The starting design is a nanobody (VHH) modelled against a ChrR-like cupin domain-containing protein from Pseudomonadota. Every structure and binding outcome described here comes from computational prediction, not measurement.

Target sequence: MTKYVMKNEREFKDDSAVGHAIPRAVLYDGMGFQTSVVRMYKGQDLGMHRHDSWVQVFVLSGRLHCSIEDRECGPGDYYCVEPGDEHREIGLEDNTDILLIKALPNIQYQVEPQPV

Starting nanobody: QVQLQESGGGLVQAGGSLRLSCAVSGITFRNAIFYWYRQAPGKQRELVAIIERSGSTFYADSAKGRFTISRDNTKNTVYLQMDNLKPEDTAVYYCNAYFAKRDYWGQGTQVTVSS

Predicted complex (target, then binder):
């Protein structure tokens, strides 16, 4: 059965990822993966984390910093994080929306700051 | 092996300036991204500034126009120039590096701005 979630039908709920809450609108959850839209604000820092499965990011609006490539990503840009790669994302503008596609199960581990 | 050592913090009156330094060893400096974070008592650690490998910068709104992050690849040192300081800037300031898919943090330096 075809499933629709139109832009104005997205239901953003605060979802507590490890160590912080972030607005997330789940579009699809099943068949071994989840697709959602995550909304970030300017200066929002997701903290250092890693996943035990792949995660794909496609920027829908705004501007996003991802530490792995030291790149600013804007609308239309895409990246994939391999399992185990530690990384952080920082929103560079308000209303930075990203399409997040992740394999399931997908355990996210926050990497706590440890002074050297 | 990896060392991030902040210095330059202290007590300063409102309107004053401080320059923080972060001396870095044990990584390939020019290949790292550097960040300054700060944490005030009772608050969460928050981003202040980013300087990318290319030298491109980003500033949080609270810092924009007053603070300048820079890097010196010959001295393996990251700086945060803080001008027109306000009591609200009182916090421990942390140097943070991302290198080779790993995160490294300094011990922090206290900045106290009196009114």
């Amino acid at each position: 059965m075809t499933k629709y979630v139109m832009k104005n039908e997205r239901e953003f709920k605060d979802d507590s990822a490890v160590g912080h809450a972030i607005p997330r609108a789940v579009l699809y959850d099943g068949m071994g993966f989840q697709t959602s839209v995550v909304r970030m604000y300017k200066g929002q820092d997701l903290g250092m984390h890693r996943h035990d499965s792949w995660v794909q990011v496609f920027v829908l609006s705004g501007r996003l910093h991802c530490s792995i490539e030291d790149r600013e990503c804007g609308p239309g840009d895409y990246y994939c994080v391999e399992p185990g790669d530690e990384h952080r994302e920082i929103g560079l503008e308000d209303n930075t929306d990203i399409l997040l596609i992740k394999a399931l199960p997908n355990i996210q581990y926050q990497v706590e700051p440890q002074p050297v | 092996q990896v060392q991030l050592q902040e210095s330059g913090g202290g007590l300063v009156q409102a309107g004053g300036s401080l320059r923080l330094s972060c001396a870095v060893s044990g990584i390939t400096f020019r290949n790292a991204i550097f960040y300054w974070y700060r944490q005030a008592p009772g608050k969460q650690r928050e981003l202040v500034a980013i300087i990318e490998r290319s030298g491109s910068t980003f500033y949080a709104d609270s810092a924009k126009g007053r603070f300048t992050i820079s890097r010196d690849n010959t001295k393996n040192t990251v700086y945060l120039q803080m001008d027109n300081l306000k009591p609200e800037d009182t916090a421990v300031y942390y140097c943070n590096a991302y290198f080779a898919k790993r995160d490294y943090w300094g011990q922090g330096t206290q900045v106290t701005v009196s009114s």

Residues are numbered sequentially along each chain, without an antibody numbering scheme.

The nanobody lies across target strands bearing H65, R88 and I90, and reaches into the loops around them. Its I33 and Y35 (CDR1), I50 (CDR2) and L47 (framework) sit over those strands. Elsewhere in CDR2, E52 and R53 meet target D70, while F58 touches target K42 and L92. CDR3 faces target M48, D85, E86 and R88 through N96, Y98, K101 and D103. The target's C-terminal tail, P113 to V116, rests against binder Y104 and the framework residues L4, R45, W105 and Q107.

Each round makes one mutation in the parent sequence, meaning the best nanobody so far.

## Round 1: R53->I

Binder R53, in CDR2, lies against target D70, forming a salt bridge with it and a hydrogen bond from its own backbone. Replacing it with isoleucine is expected to reduce affinity greatly, and the starting design remains the parent sequence.

The variant cannot be placed reliably on the target. Isoleucine has no charge to pair with the aspartate, so losing the salt bridge is the likely cause.

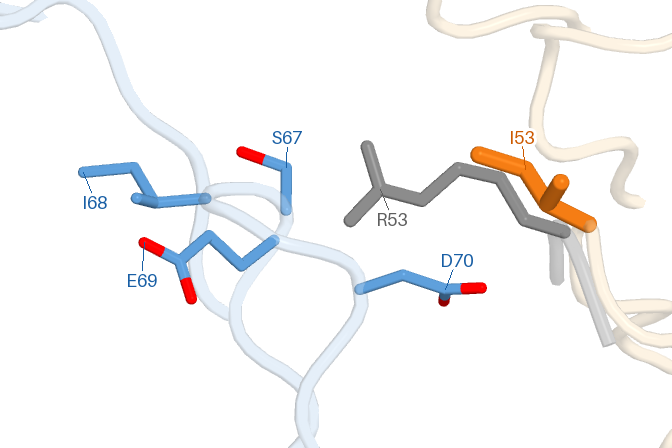
R53->I beside target S67, I68, E69 and D70, with the old side chain in gray, the new one in orange and target residues in blue. Here and below, any dashes link polar atoms that lie close in one sampled model; the description keeps to bonds found in a majority of the models.

## Round 2: Y35->D

Y35 in CDR1 hydrogen-bonds to target H65 and leans on target R88 and I90. With aspartate in its place, a large drop in affinity is expected, so tyrosine stays.

No dependable binding arrangement emerges. Although aspartate could in principle pair with target R88, it is much shorter than tyrosine, and it probably leaves a gap while putting a charge beside the nonpolar I90.

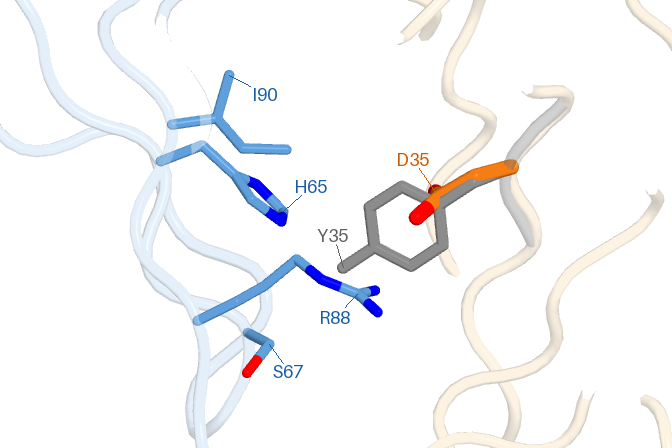
Y35->D, overlaid on the parent sequence's pose, with target H65, S67, R88 and I90.

## Round 3: I33->R

Arginine replaces I33, a CDR1 residue touching target H65, S67 and D70. The mutation is expected to reduce affinity sharply and is dropped.

The model is too uncertain to assign new contacts. Target D70 offers a complementary charge, but the site may lack room for such a long side chain.

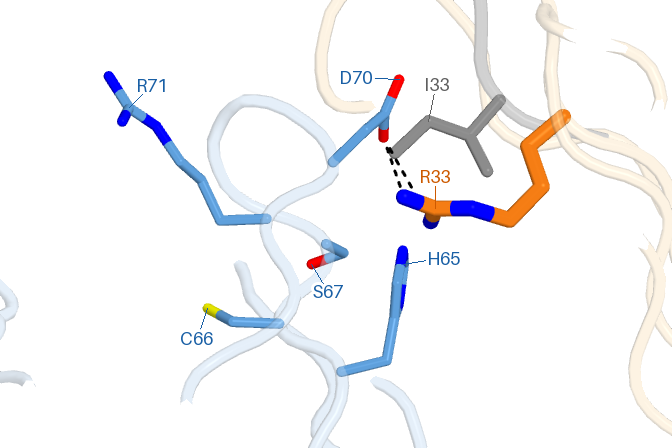
I33->R among target H65, S67, D70 and R71.

## Round 4: I33->Y

The same isoleucine, still against target H65, S67 and D70, now becomes tyrosine. This too is expected to reduce affinity by a wide margin, and I33 is retained.

Again the nanobody has no well-defined position. With both a charged and an aromatic replacement faring badly, their shared bulk is a plausible explanation, though smaller residues are untested.

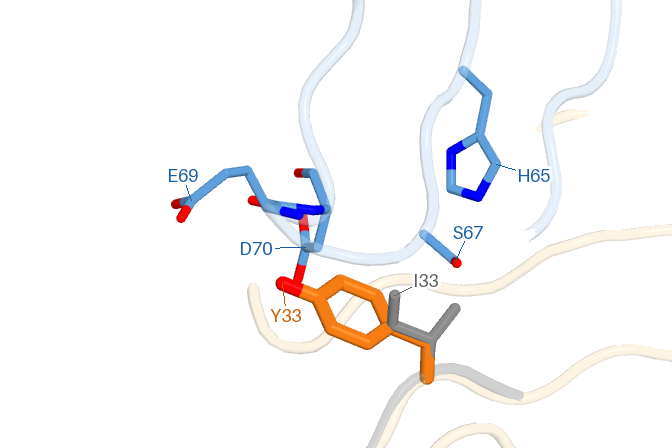
I33->Y, superimposed on the parent sequence's pose, with target H65, S67, E69 and D70.

## Round 5: N96->V

N96 in CDR3 makes a hydrogen bond to target R88 and is changed to valine. Predicted affinity falls steeply, leaving the parent sequence as it is.

There is no trustworthy complex to inspect. Valine is close to asparagine in size, but its side chain cannot accept a hydrogen bond, so it may deprive the target arginine of a polar partner.

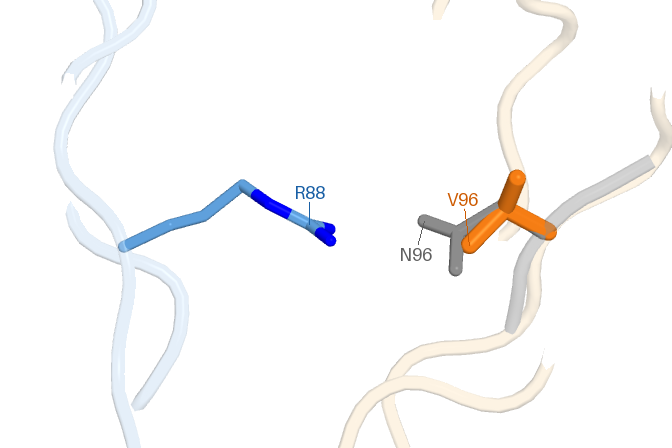
N96->V, laid onto the parent sequence's pose, next to target R88.

## Round 6: Y104->L

Y104, at the end of CDR3, rests against the target's last residue, V116. A leucine here is expected to enhance affinity, and the mutation joins the parent sequence.

L104 keeps the contact with target V116, which binder V2 now touches too. Binder F58 gains a contact with target G43, while binder Q107 loses its hydrogen bond to the V116 backbone. The smaller leucine may let the terminal valine settle more snugly among nonpolar side chains.

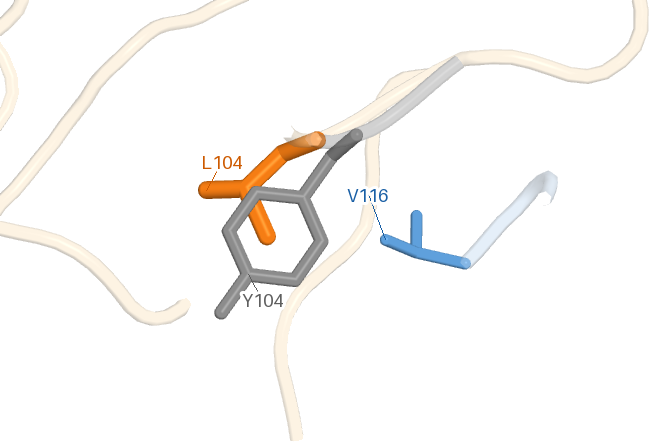
Y104->L next to target V116.

## Round 7: I50->F

Phenylalanine takes the place of I50, which contacts target H65 and I90 from CDR2. The change is expected to enhance affinity and is carried forward with L104.

F50 retains both contacts and also reaches target L92. Binder I33 and E52 lose touch with target H65, including the hydrogen bond from E52. Wider coverage of the hydrophobic patch by the ring seems to outweigh those losses.

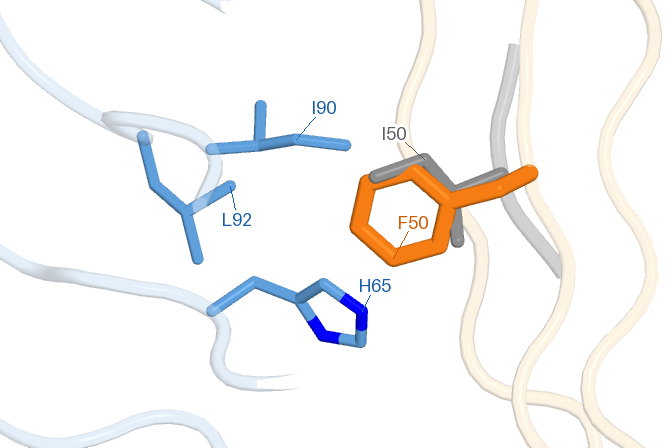
I50->F with target H65, I90 and L92.

## Round 8: F58->S

F58 in CDR2 lies along target K42, G43 and L92. Exchanging it for serine is expected to reduce affinity severely, so it is left in place.

The prediction does not settle on a credible complex. A small polar residue presumably cannot cover the target's leucine and the aliphatic part of its lysine as the ring does.

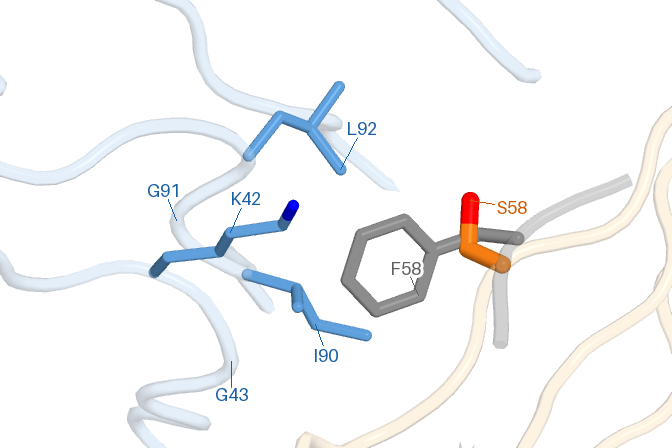
F58->S near target K42, G43, I90, G91 and L92.

## Round 9: N96->E

Binder N96, a hydrogen-bond partner of target R88, is mutated to glutamate. The expected result is a large reduction in affinity, and asparagine is kept.

E96 does form a salt bridge with target R88, but binder D103 loses its own bridge to that arginine. The two acids probably compete for one partner and repel each other. Together with round 5, this suggests that the position suits a residue that is polar but neutral.

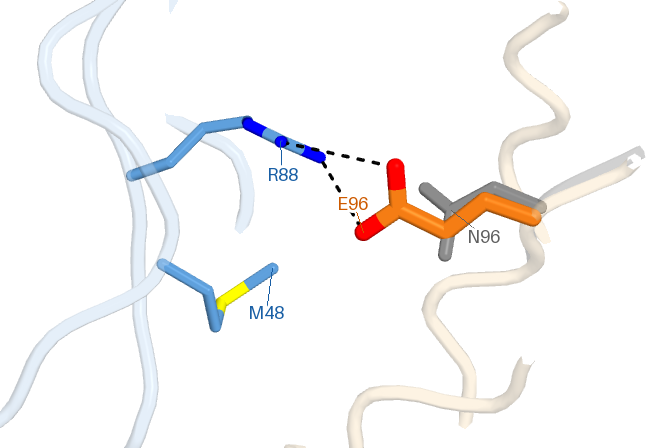
N96->E with target M48 and R88.

## Round 10: L104->I

L104 in CDR3, in contact with target V116, is swapped for its isomer isoleucine. This is expected to reduce affinity, and the parent sequence keeps leucine.

I104 still touches target V116, but binder L4 no longer does. Isoleucine branches closer to the backbone, which may nudge the target's tail away from the framework.

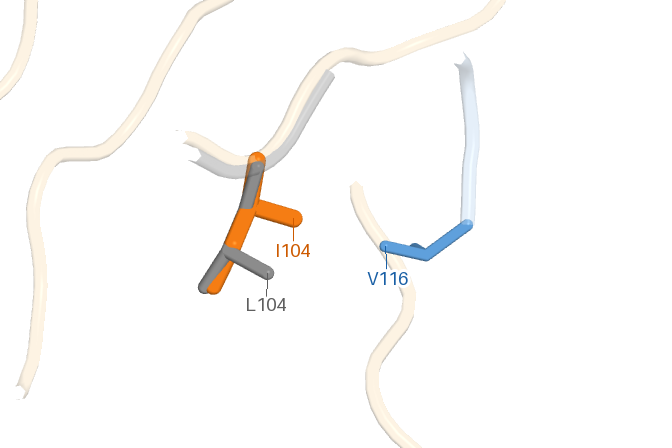
L104->I beside target V116.

## Round 11: E52->D

E52 in CDR2 touches target D70, with its negative charge close to those of target D70 and E72. Shortening it to aspartate is expected to leave affinity about the same, and the mutation is not adopted.

D52 has the same contact and the same acidic neighbours, while binder Y35 loses its hydrogen bond to target H65. The likely repulsion persists at either length, which would explain the lack of change.

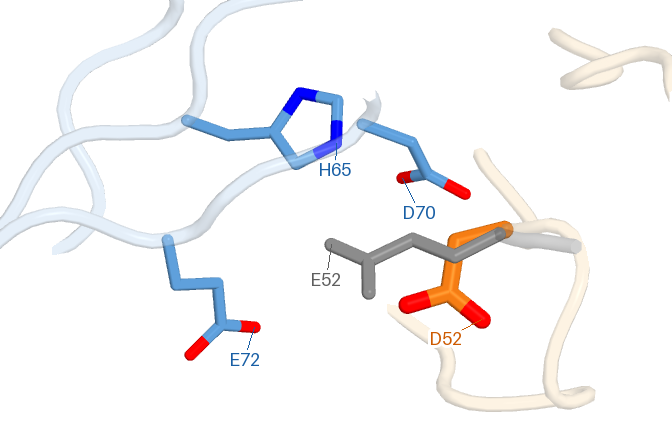
E52->D near target H65, D70 and E72.

## Round 12: D103->E

D103 in CDR3 sits against target M48 and forms a salt bridge with target R88. Lengthening it to glutamate is expected to reduce affinity, so aspartate stays.

E103 preserves both interactions, and the only contact lost is between binder Q107 and target P115. The extra methylene may fit less comfortably, but the contacts do not clearly explain the result.

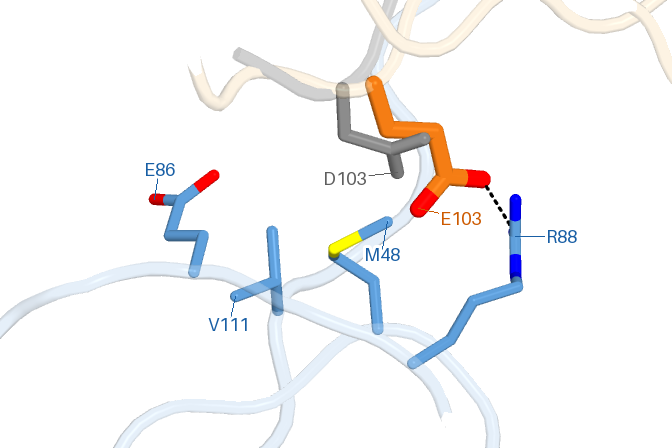
D103->E with target M48, E86, R88 and V111.

## Round 13: Y35->L

Leucine is substituted for Y35, the CDR1 residue that hydrogen-bonds to target H65 and contacts target R88 and I90. Affinity is expected to be much lower, and the variant is set aside.

Its placement on the target is unreliable. Since uncharged leucine fares badly as aspartate does, hydrophobicity alone appears insufficient, and the reach or flat shape of tyrosine probably matters.

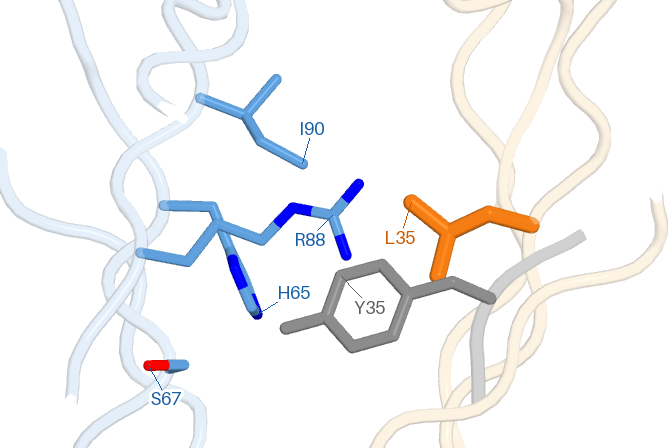
Y35->L among target H65, S67, R88 and I90.

## Round 14: D103->F

Binder D103, with its contact to target M48 and salt bridge to target R88, becomes phenylalanine. The mutation is expected to reduce affinity and is not kept.

F103 touches target M48, E86, H87, R88 and P113, and its backbone hydrogen-bonds to E86, but the salt bridge is gone. Binder I33 and E52 regain target H65, the latter with a hydrogen bond. Meanwhile binder R45, E52 and Y98 part from target P113, D70 and M48, respectively. The broader contact apparently does not repay the lost charge pair and these shifts. Given round 12, both the charge and the short length of aspartate may count.

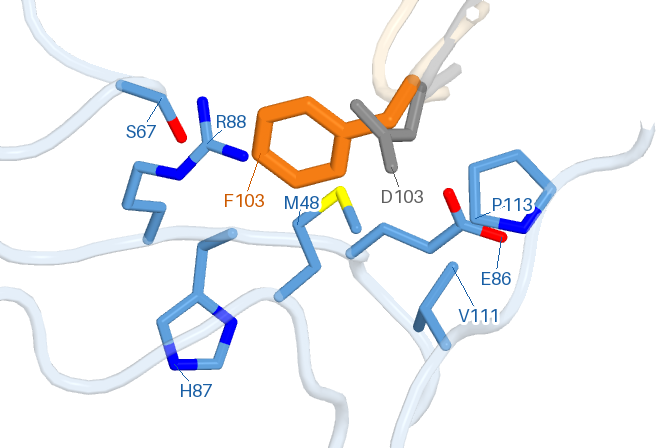
D103->F surrounded by target M48, E86, H87, R88 and P113.

## Round 15: F50->S

F50 in CDR2 spans target H65, I90 and L92. Serine at this position is expected to reduce affinity drastically, and phenylalanine remains.

The modelled complex is too doubtful for its contacts to be read. The results for serine, isoleucine and phenylalanine all fit the idea that this patch favors a large nonpolar surface.

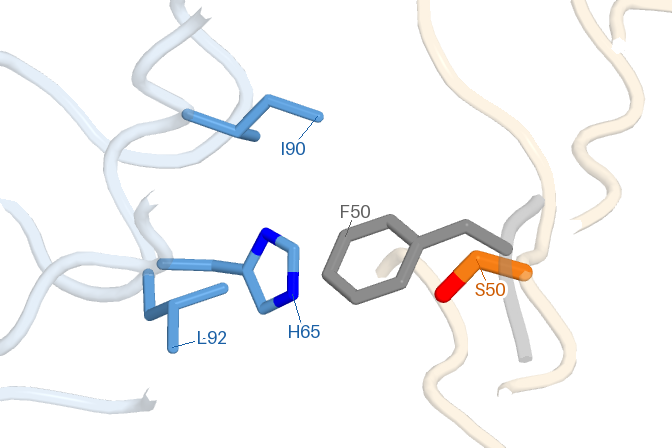
F50->S with target H65, I90 and L92.

## Round 16: E52->R

Binder E52, touching target D70 and near the negative charges of both D70 and the target's own E72, is replaced by arginine. The charge reversal is expected to enhance affinity, and R52 enters the parent sequence alongside F50 and L104.

R52 forms salt bridges with both target acids, hydrogen-bonds to the backbone of D70, and lies against target H65 and D70. Turning repulsion into attraction is the likely source of the gain, consistent with aspartate making little difference in round 11.

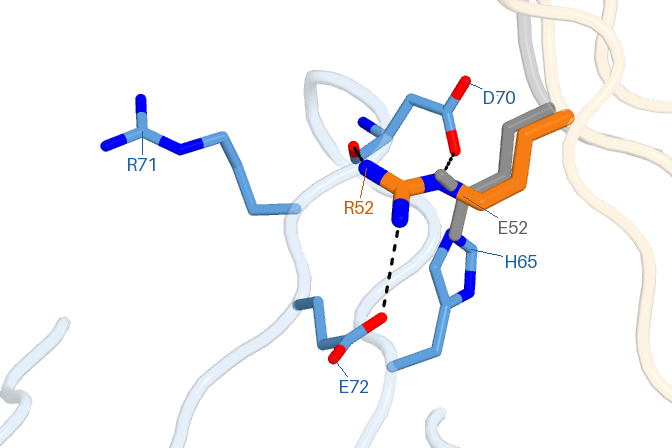
E52->R beside target H65, D70, R71 and E72.

## Round 17: Y35->D

Aspartate is tried again at CDR1 position 35, where tyrosine now contacts target R88 and I90 without a hydrogen bond to target H65. Once more it is expected to reduce affinity greatly, and Y35 is retained.

No convincing bound position is found. Because this parent sequence already lacks the hydrogen bond, the value of tyrosine probably lies largely in the packing of its ring.

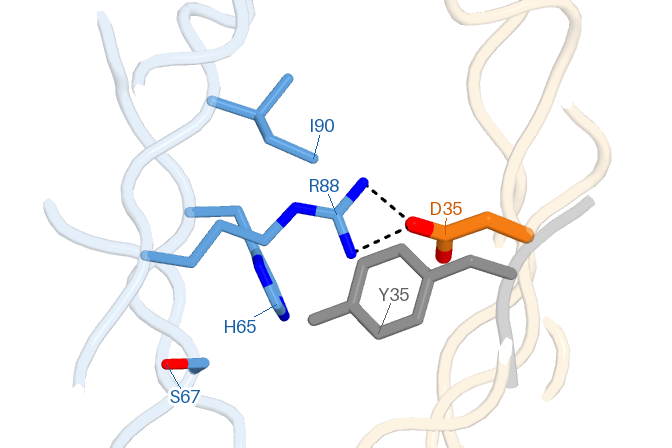
Y35->D with target H65, S67, R88 and I90.

## Round 18: L104->I

With R52 now in the binder, L104 still meets target V116 and is again changed to isoleucine. Expected affinity declines, so leucine stays.

This time I104 has no consistent contact with the target, and binder V2 and L4 both lose target V116. As in round 10, side-chain shape seems to decide how well the tail nestles against the framework.

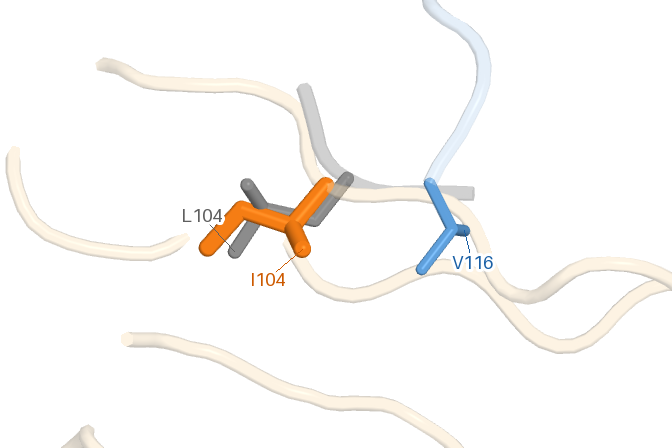
L104->I near target V116.

## Round 19: R52->L

R52 in CDR2 bridges target D70 and E72, hydrogen-bonds to the D70 backbone and touches target H65. Mutating it to leucine is expected to reduce affinity, and the parent sequence is unchanged.

L52 keeps only a contact with target D70, and binder Y98 loses one with target H87. Since leucine also avoids repelling the acids, arginine's advantage over it probably comes from the salt bridges and hydrogen bond.

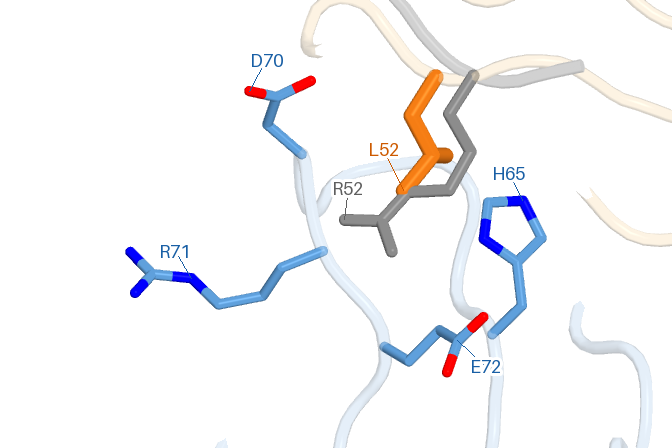
R52->L with target H65, D70, R71 and E72.

## The resulting design and what the target favors

The best design is the one from round 16, carrying I50->F, E52->R and Y104->L. Together these mutations are expected to enhance affinity greatly over the starting design, and the interface is predicted with confidence.

Final nanobody: QVQLQESGGGLVQAGGSLRLSCAVSGITFRNAIFYWYRQAPGKQRELVAFIRRSGSTFYADSAKGRFTISRDNTKNTVYLQMDNLKPEDTAVYYCNAYFAKRDLWGQGTQVTVSS

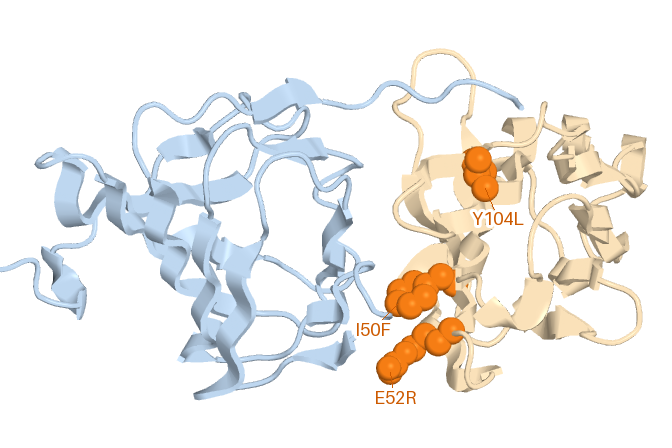
The whole final complex, with the target in pale blue, the binder in pale orange and the side chains from I50->F, E52->R and Y104->L as orange spheres.

The predictions favor aromatic residues at binder positions 35, 50 and 58: tyrosine against target R88 and I90, and two phenylalanines that between them cover target H65, I90, L92 and K42. Beside this core, they favor arginine at binder positions 52 and 53 to complement the acidic stretch around target D70 and E72. Target R88 is best served by a neutral hydrogen-bond partner, binder N96, and a short acid, binder D103. At the tail, leucine at binder position 104 joins V2 and L4 around target V116. Binder Y37, D61, Y98, K101 and W105 also make polar contacts in the model, but their importance is untested.

The changes that the predictions disfavor in the binder are serine at 50 or 58, aspartate or leucine at 35, and bulkier residues at 33. They also argue against an acid at 52 or 96, and against nonpolar replacements at 52, 53, 96 or 103, even when these touch more of the target. Conservative swaps deserve care too, since both D103->E and L104->I are expected to reduce affinity.